Designing a minibinder for a DRTGG domain-containing protein

How can a small helical protein cover a surface that is partly greasy and partly charged? The target, a DRTGG domain-containing protein from a Clostridiales bacterium, presents this problem at a mostly helical site where methionine, leucine and alanine lie among polar residues and glutamates. A binder has to bury the hydrocarbon without leaving polar groups short of partners. All structures and binding effects here come from computation, not experiment.

Target: MRTVSEIIEAMNLNVLTEVYRPDAEVKKGYAGDMLSHVMAHLESSECWFTILNSINVIAVASLNECPLVILTEGVVLQDPVVEKAKDEEICVCNTDMDTYTACAVLNGIMETMEA

Starting binder: GLEEELKRFKDSLEPIVLEELKQELERSDDPEKTLEKKLAIVRPILRKAGLKYIRKAKSEEEAGRIIQLAAKYYREIKKKLEEIAEEYQ

Folding the sequences together gives this model.
């Protein structure tokens, strides 16, 4: 289990909004790009890997109390989406890694720390 | 439509949860914890209501609007619950 701030540092993520809950604990990642499915299954102890960058990402993250959204494949947010994420206090980062690689890196970090 | 149904649900839910919080705060030694417990109940209710209606949506645009409304309604109720809890500090 790692905090949001530890994951951002260990994965060298670029923060697109702000780190609102640096000490929030993350147990694992959740990867998905179907908003209704993510909304049904994403737990508040999971960081969310997605290539989506719409304002709907912010709404799903807010409803699910997601502690960290990680946009993969270098996806960025448009300014209105950044402002909404700040209003809802949603931490969004990105990485150039694809989703599979990013998930594998996180899993490796989690396994190393559990040992 | 689905958006109007979600609004009616929110309008029926809001006064119930506000009154419940007031009653719980009158019995509480810890307003912050009492608020946190109420928020933990309300959030899933609005998430599940949003899910119910996005499954009926006929387009991605309609589903997106419903998701946005569910999040907006949660934030509005949360803000009112926070304001009530501040009066009991």
């Amino acid at each position: 289990m790692r905090t949001v701030s530890e994951i951002i540092e260990a994965m060298n993520l670029n923060v697109l909004t702000e780190v609102y809950r640096p000490d929030a604990e993350v147990k694992k990642g959740y990867a998905g790009d179907m908003l209704s499915h993510v909304m049904a299954h994403l737990e508040s102890s999971e960081c969310w890997f997605t290539i989506l960058n719409s304002i709907n990402v912010i709404a799903v993250a807010s409803l699910n109390e997601c502690p960290l959204v990680i946009l993969t494949e270098g996806v960025v947010l448009q300014d209105p989406v950044v402002e909404k994420a700040k209003d809802e206090e949603i931490c969004v980062c990105n990485t150039d890694m694809d989703t599979y690689t990013a998930c594998a890196v996180l899993n490796g970090i989690m396994e190393t720390m559990e040992a | 439509g689905l958006e109007e149904e979600l609004k009616r649900f929110k309008d029926s839910l809001e006064p119930i949860v506000l009154e419940e919080l007031k009653q719980e705060l009158e019995r509480s030694d810890d307003p912050e914890k009492t608020l946190e417990k109420k928020l933990a109940i309300v959030r899933p209710i609005l998430r599940k209501a949003g899910l119910k209606y996005i499954r009926k949506a006929k387009s991605e645009e309609e589903a997106g609007r419903i998701i946005q409304l569910a999040a907006k309604y949660y934030r509005e109720i949360k803000k009112k619950l926070e304001e009530i809890a501040e009066e009991y500090q």

The 89-residue binder meets the site with its second and third helices. Each trial edits the baseline, the best design so far, and is compared with it.

1. What happens when R47→Q and E86→R are made together? Binder R47, in helix 2, packs against target M39 and N64 and hydrogen bonds to the M39 backbone, while binder E86, in helix 3, has no lasting contact. The pair scores above the baseline, and both edits are kept. Q47 rests on target L63 and hydrogen bonds to N64, and R86 stays clear of the target. Binder Y74 gains contacts with target L63 and E65, though I54, Q68 and A71 give up some of theirs. A shorter, neutral side chain may fit better at 47, but this trial cannot divide the credit.

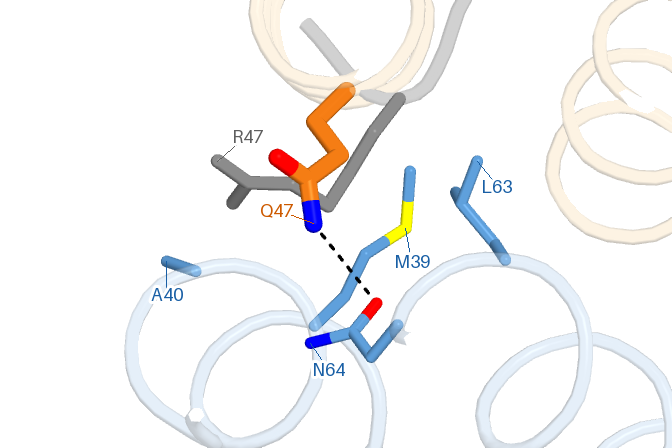
R47→Q near target M39, A40, L63 and N64, with the old side chain in gray, the new one in orange and target residues in blue. Here and below, any dashes link polar atoms that lie close in one sampled model; some don't hold up in repeat predictions, and the text doesn't count them.

2. How does G50→Q fare? Binder G50, in helix 2, only grazes target M39. The variant scores far below the baseline and has no reliable predicted pose. Glycine has no side chain, so a plausible inference is that glutamine takes up space needed for a close fit.

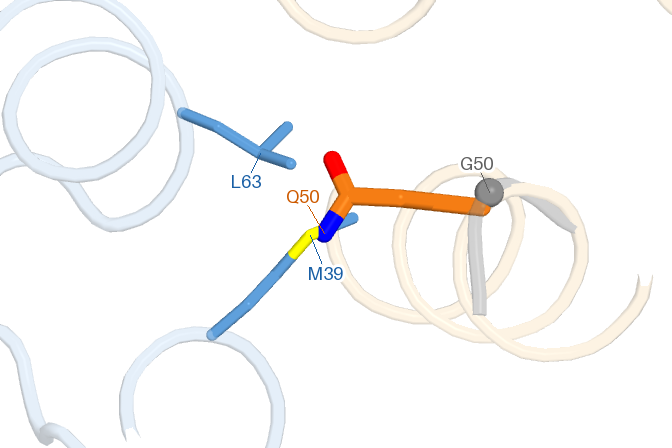
G50→Q near target M39 and L63, with the variant laid onto the earlier design's pose.

3. What follows from K78→D in helix 3? Binder K78 forms a salt bridge with target E65. The result falls far below the baseline, and the binder cannot be placed with confidence. Aspartate would replace an attraction with repulsion between negative charges, the likely cause.

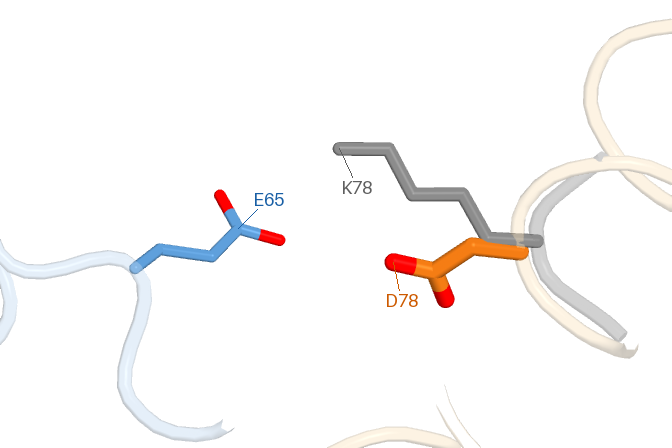
K78→D near target E65, with the variant laid onto the earlier design's pose.

4. What does R75→N do? Binder R75, in helix 3, packs against target E88 and forms a salt bridge with it, but also lies near the like charge of target K84. This edit scores below the baseline. N75 hydrogen bonds to target S62 and E88, yet these neutral bonds apparently do not repay the loss of arginine's charge and packing.

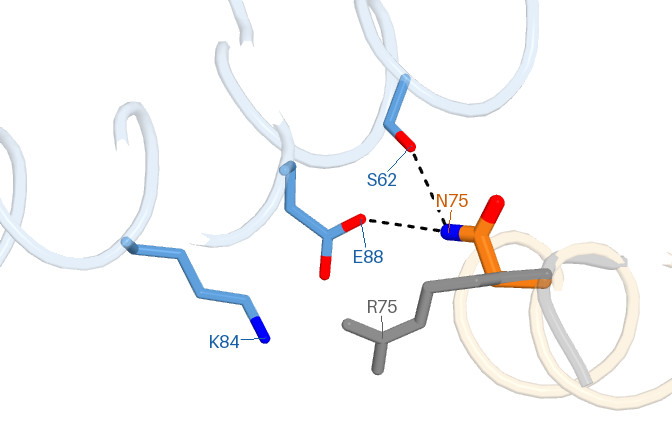
R75→N near target S62, K84 and E88.

5. Does Q23→R, in helix 1, make a difference? Binder Q23 has no persistent contact with the target. The variant scores above the baseline and replaces it. R23 makes no steady contact either, so the interface does not explain the gain. Added positive charge might suit an acidic target from a distance, but that is conjecture.

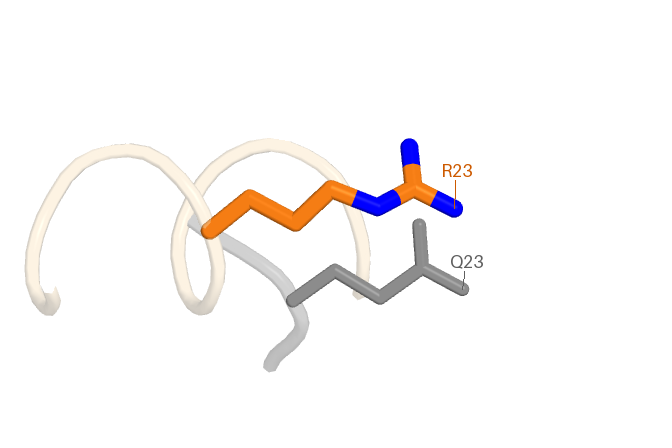
Q23→R, with no target residue close enough to be drawn.

6. What if Q47→R restores the original residue? Binder Q47 lies against target L63 and hydrogen bonds to N64. The reversal scores below the baseline. R47 regains its bond to the target M39 backbone and packs on M39 and L63, while binder I67 and A71 pick up packing. Binder Y74, however, loses its hold on target L63 and E65. This single edit shows that glutamine is favored over arginine here, perhaps because it lets Y74 settle against the target.

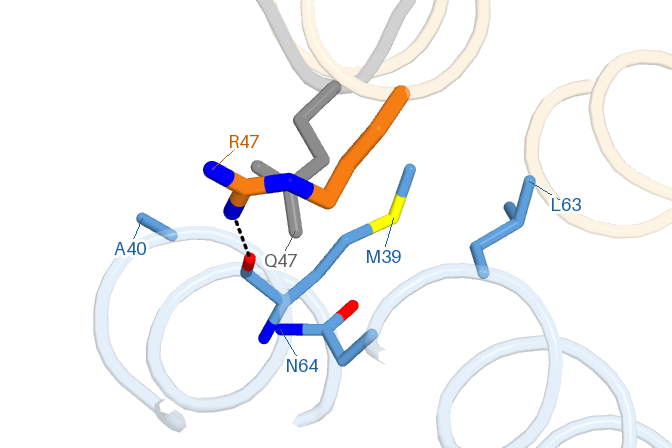
Q47→R near target M39, A40, L63 and N64.

7. What is the effect of A70→R? Binder A70, in helix 3, lightly brushes target M39 and L63. The score lands far below the baseline. The binder adopts a different pose, in which R70 has no stable target contact. A long, charged side chain probably cannot fit where alanine faced these nonpolar residues.

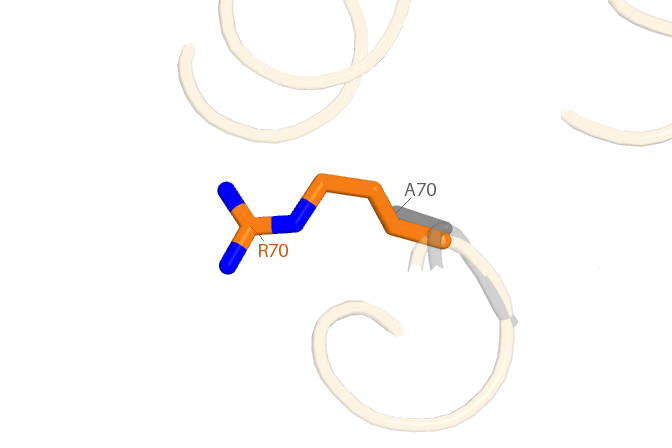
A70→R, with the old binder laid onto the new pose and no target residue close enough to be drawn.

8. How do Y74→K and R75→Q perform together? In helix 3, binder Y74 packs on target L63 and E65 and hydrogen bonds to E65. Binder R75 packs and pairs its charge with target E88, and bonds to the D87 backbone. The combination scores far below the baseline, with no dependable pose. Lysine could in principle pair with E65, but it lacks the ring that covers L63, and glutamine cannot form a salt bridge. Either change, or both, could be responsible.

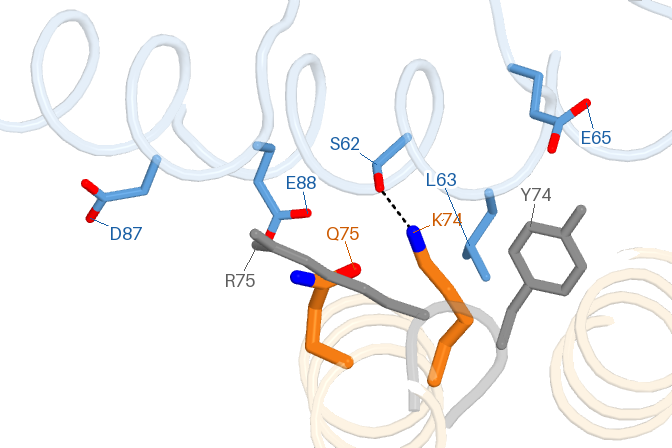
Y74→K and R75→Q near target S62, L63, E65, D87 and E88.

9. What comes of R43→K with Q47→N in helix 2? Binder R43 packs on target L63 and N64 and forms a salt bridge with E65, while binder Q47 touches L63 and bonds to N64. Together the edits score far below the baseline, and the predicted placement is uncertain. Each keeps the general chemistry but shortens the side chain, which suggests that reach or shape matters at one or both positions.

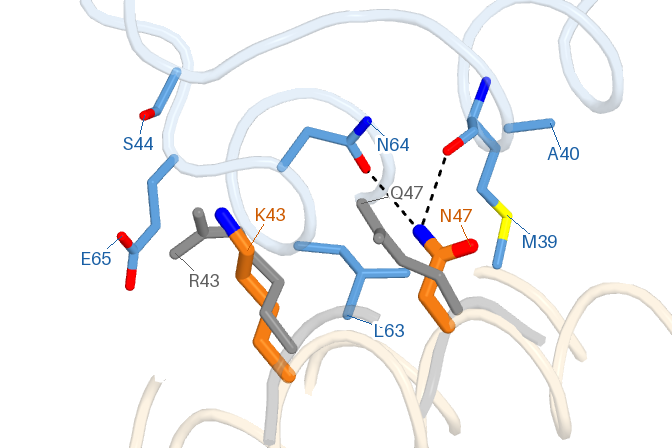
R43→K and Q47→N near target M39, A40, S44, L63, N64 and E65.

10. Where does P44→K leave the design? Binder P44 sits in helix 2 without steady target contact. The edit scores above the baseline and is carried forward. K44 just grazes target E43, and binder R43 stops packing on target L63, so the contacts explain little. Proline lacks the backbone NH that a helix uses for hydrogen bonding, and removing it may steady the stretch carrying binder R43 and Q47.

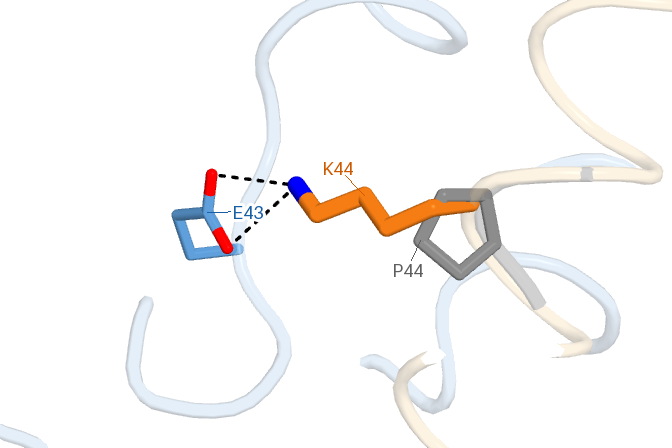
P44→K near target E43.

11. What happens when G50→Q is joined by K78→R? Binder G50 is in faint contact with target M39, and binder K78 pairs with target E65. This variant scores far below the baseline. R78 keeps the salt bridge and Q50 packs on M39, while binder I67 shifts from target L35 to N56 and binder Q68 bonds to the target I55 backbone. Since G50→Q also did badly alone, it is the likelier culprit, and the effect of R78 remains unknown. An added contact need not mean a better fit.

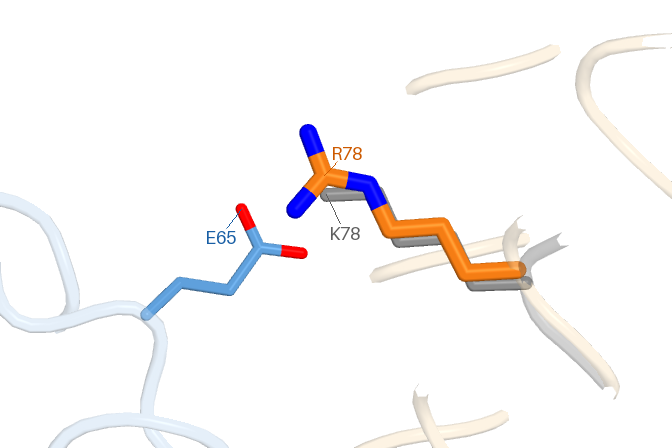
K78→R near target E65.

12. How about R43→M with Y74→F? Binder R43 packs on target N64 and E65 and forms a salt bridge with E65. Binder Y74 packs on L63 and E65 and hydrogen bonds to that same glutamate. The pair comes in far below the baseline, and no pose can be trusted. Both replacements keep bulk but shed the polar tip, so E65 is probably left short of partners, although the edits cannot be judged separately.

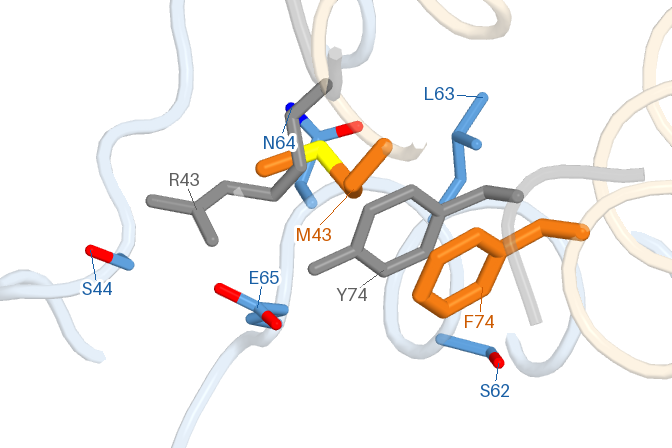
R43→M and Y74→F near target S44, S62, L63, N64 and E65.

13. Does V17→A change anything? Binder V17, in helix 1, makes no regular contact with the target. The variant scores about level with the baseline and is not kept. A17 is also out of contact, and binder R43 regains packing on target L63 without evident benefit. This position seems to tolerate a smaller side chain.

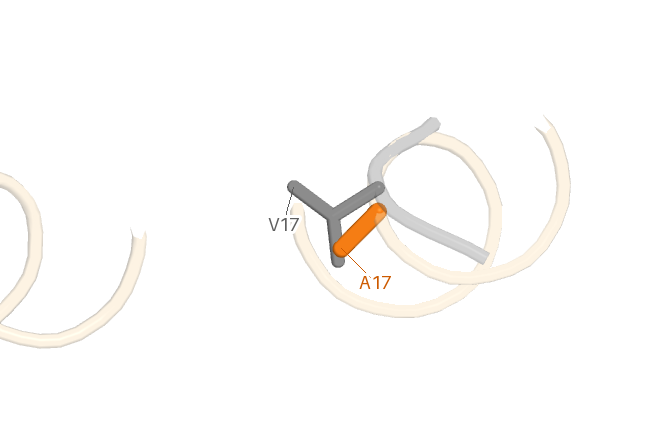
V17→A, with no target residue close enough to be drawn.

14. What does K44→R bring? Binder K44 makes only glancing contact with target E43. The score roughly matches the baseline, so lysine stays. R44 has no lasting target contact, which suggests that touching E43 was not why lysine helped. Both residues suit a helix better than proline does.

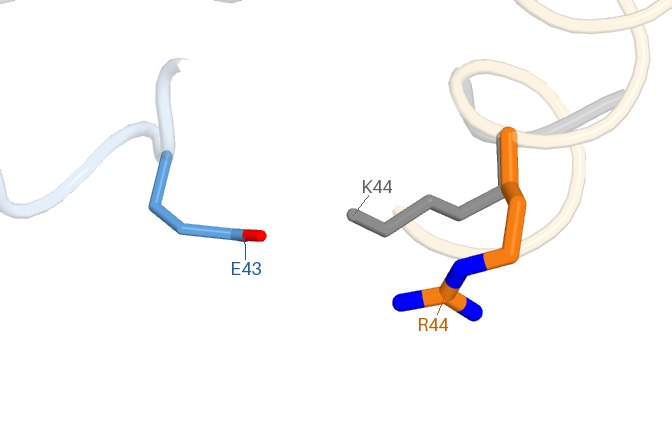
K44→R near target E43.

15. How does R43→M do alongside K44→T? Binder R43 packs on target N64 and E65 and pairs its charge with E65, while binder K44 skims target E43. These edits score below the baseline. M43 preserves the packing but not the salt bridge, and T44 makes no steady contact. The lost charge pairing is a likely cost, though threonine's poorer fit to helices may contribute. The milder drop than in trial 12 hints that Y74's hydroxyl mattered there.

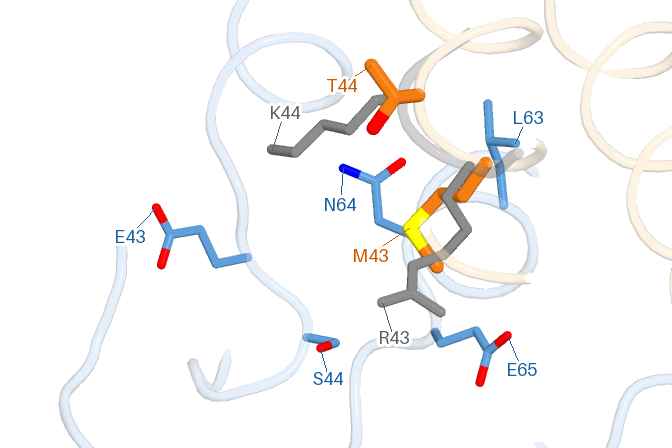
R43→M and K44→T near target E43, S44, L63, N64 and E65.

16. What results from K44→Y and L51→A? In helix 2, binder K44 scarcely reaches target E43, whereas binder L51 packs against target S36, M39 and A40. The combination scores above the baseline, and both edits are adopted. Y44 has no steady contact, and A51 packs only on A40. Binder Q47 now packs on target M39 and N64, and trades its hydrogen bond to N64 for one to the M39 backbone. Trimming leucine may let the helix sit closer, but neither edit is tested alone.

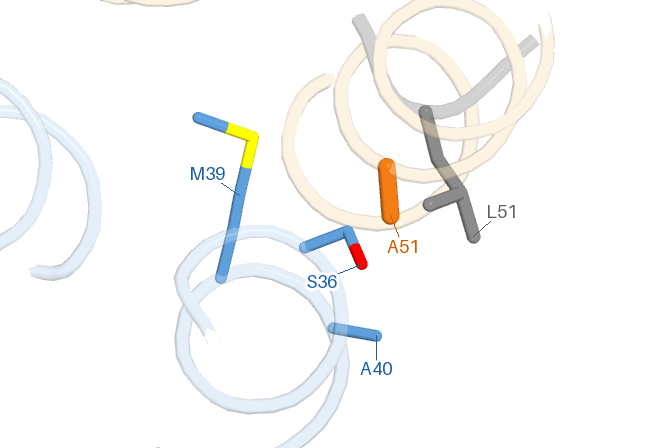
L51→A near target S36, M39 and A40.

17. What do G64→D and Y74→W do in helix 3? Binder G64 is just within reach of target N56, and binder Y74 packs on target L63 and E65 while hydrogen bonding to E65. The design scores far below the baseline. D64 packs against N56 and hydrogen bonds to it, but W74 keeps only the L63 contact. Binder R43 gains packing on L63, while binder Q47 loses its packing on target M39 and binder Q68 its bond to the target I55 backbone. Crowding at binder position 64, the lost hold on E65, or both may be to blame.

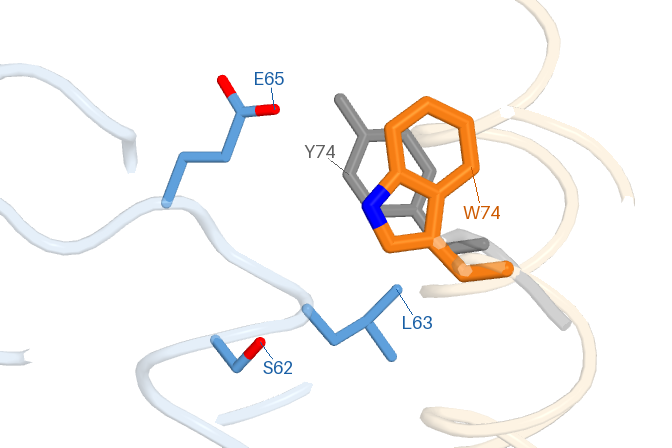
Y74→W near target S62, L63 and E65.

The best design is the one from trial 16, which differs from the start by Q23→R, P44→Y, R47→Q, L51→A and E86→R. It scores far above the starting binder, and its interface is predicted with confidence.

Final binder: GLEEELKRFKDSLEPIVLEELKRELERSDDPEKTLEKKLAIVRYILQKAGAKYIRKAKSEEEAGRIIQLAAKYYREIKKKLEEIAREYQ

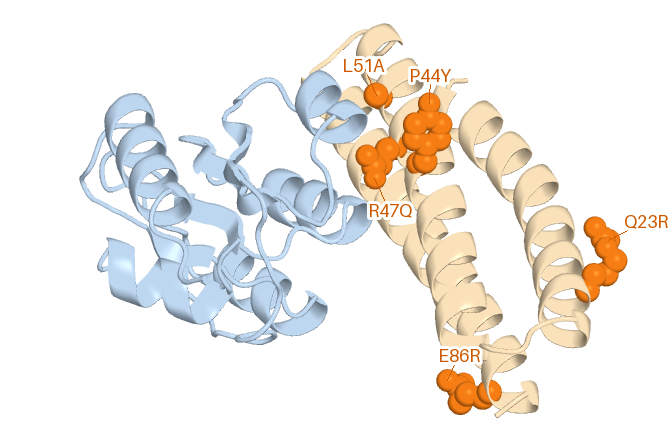
The whole final complex, with the target in pale blue, the binder in pale orange and the side chains that differ from the start as orange spheres.

What does this target want from a binder? The predictions favor positive and hydrogen-bonding partners for its glutamates. Binder R43 and K78 form salt bridges with target E65, and binder Y74 hydrogen bonds to it while covering L63. Binder R75 pairs with target E88 and bonds to S62. Designs that strip these charges or replace the tyrosine all score lower, although the evidence for R43 and Y74 comes only from paired edits.

Around target M39 and L63, the predictions favor a close fit: glutamine over arginine at binder position 47, glycine at 50 and alanine at 70. Alanine at 51 also does well in the company of Y44. Binder I54, I67 and A71 supply further nonpolar packing, and K48 and Q68 bond to the target backbone, though no trial edits them. The choices to avoid are long side chains at binder positions 50 and 70, a negative charge facing target E65, and proline at binder position 44.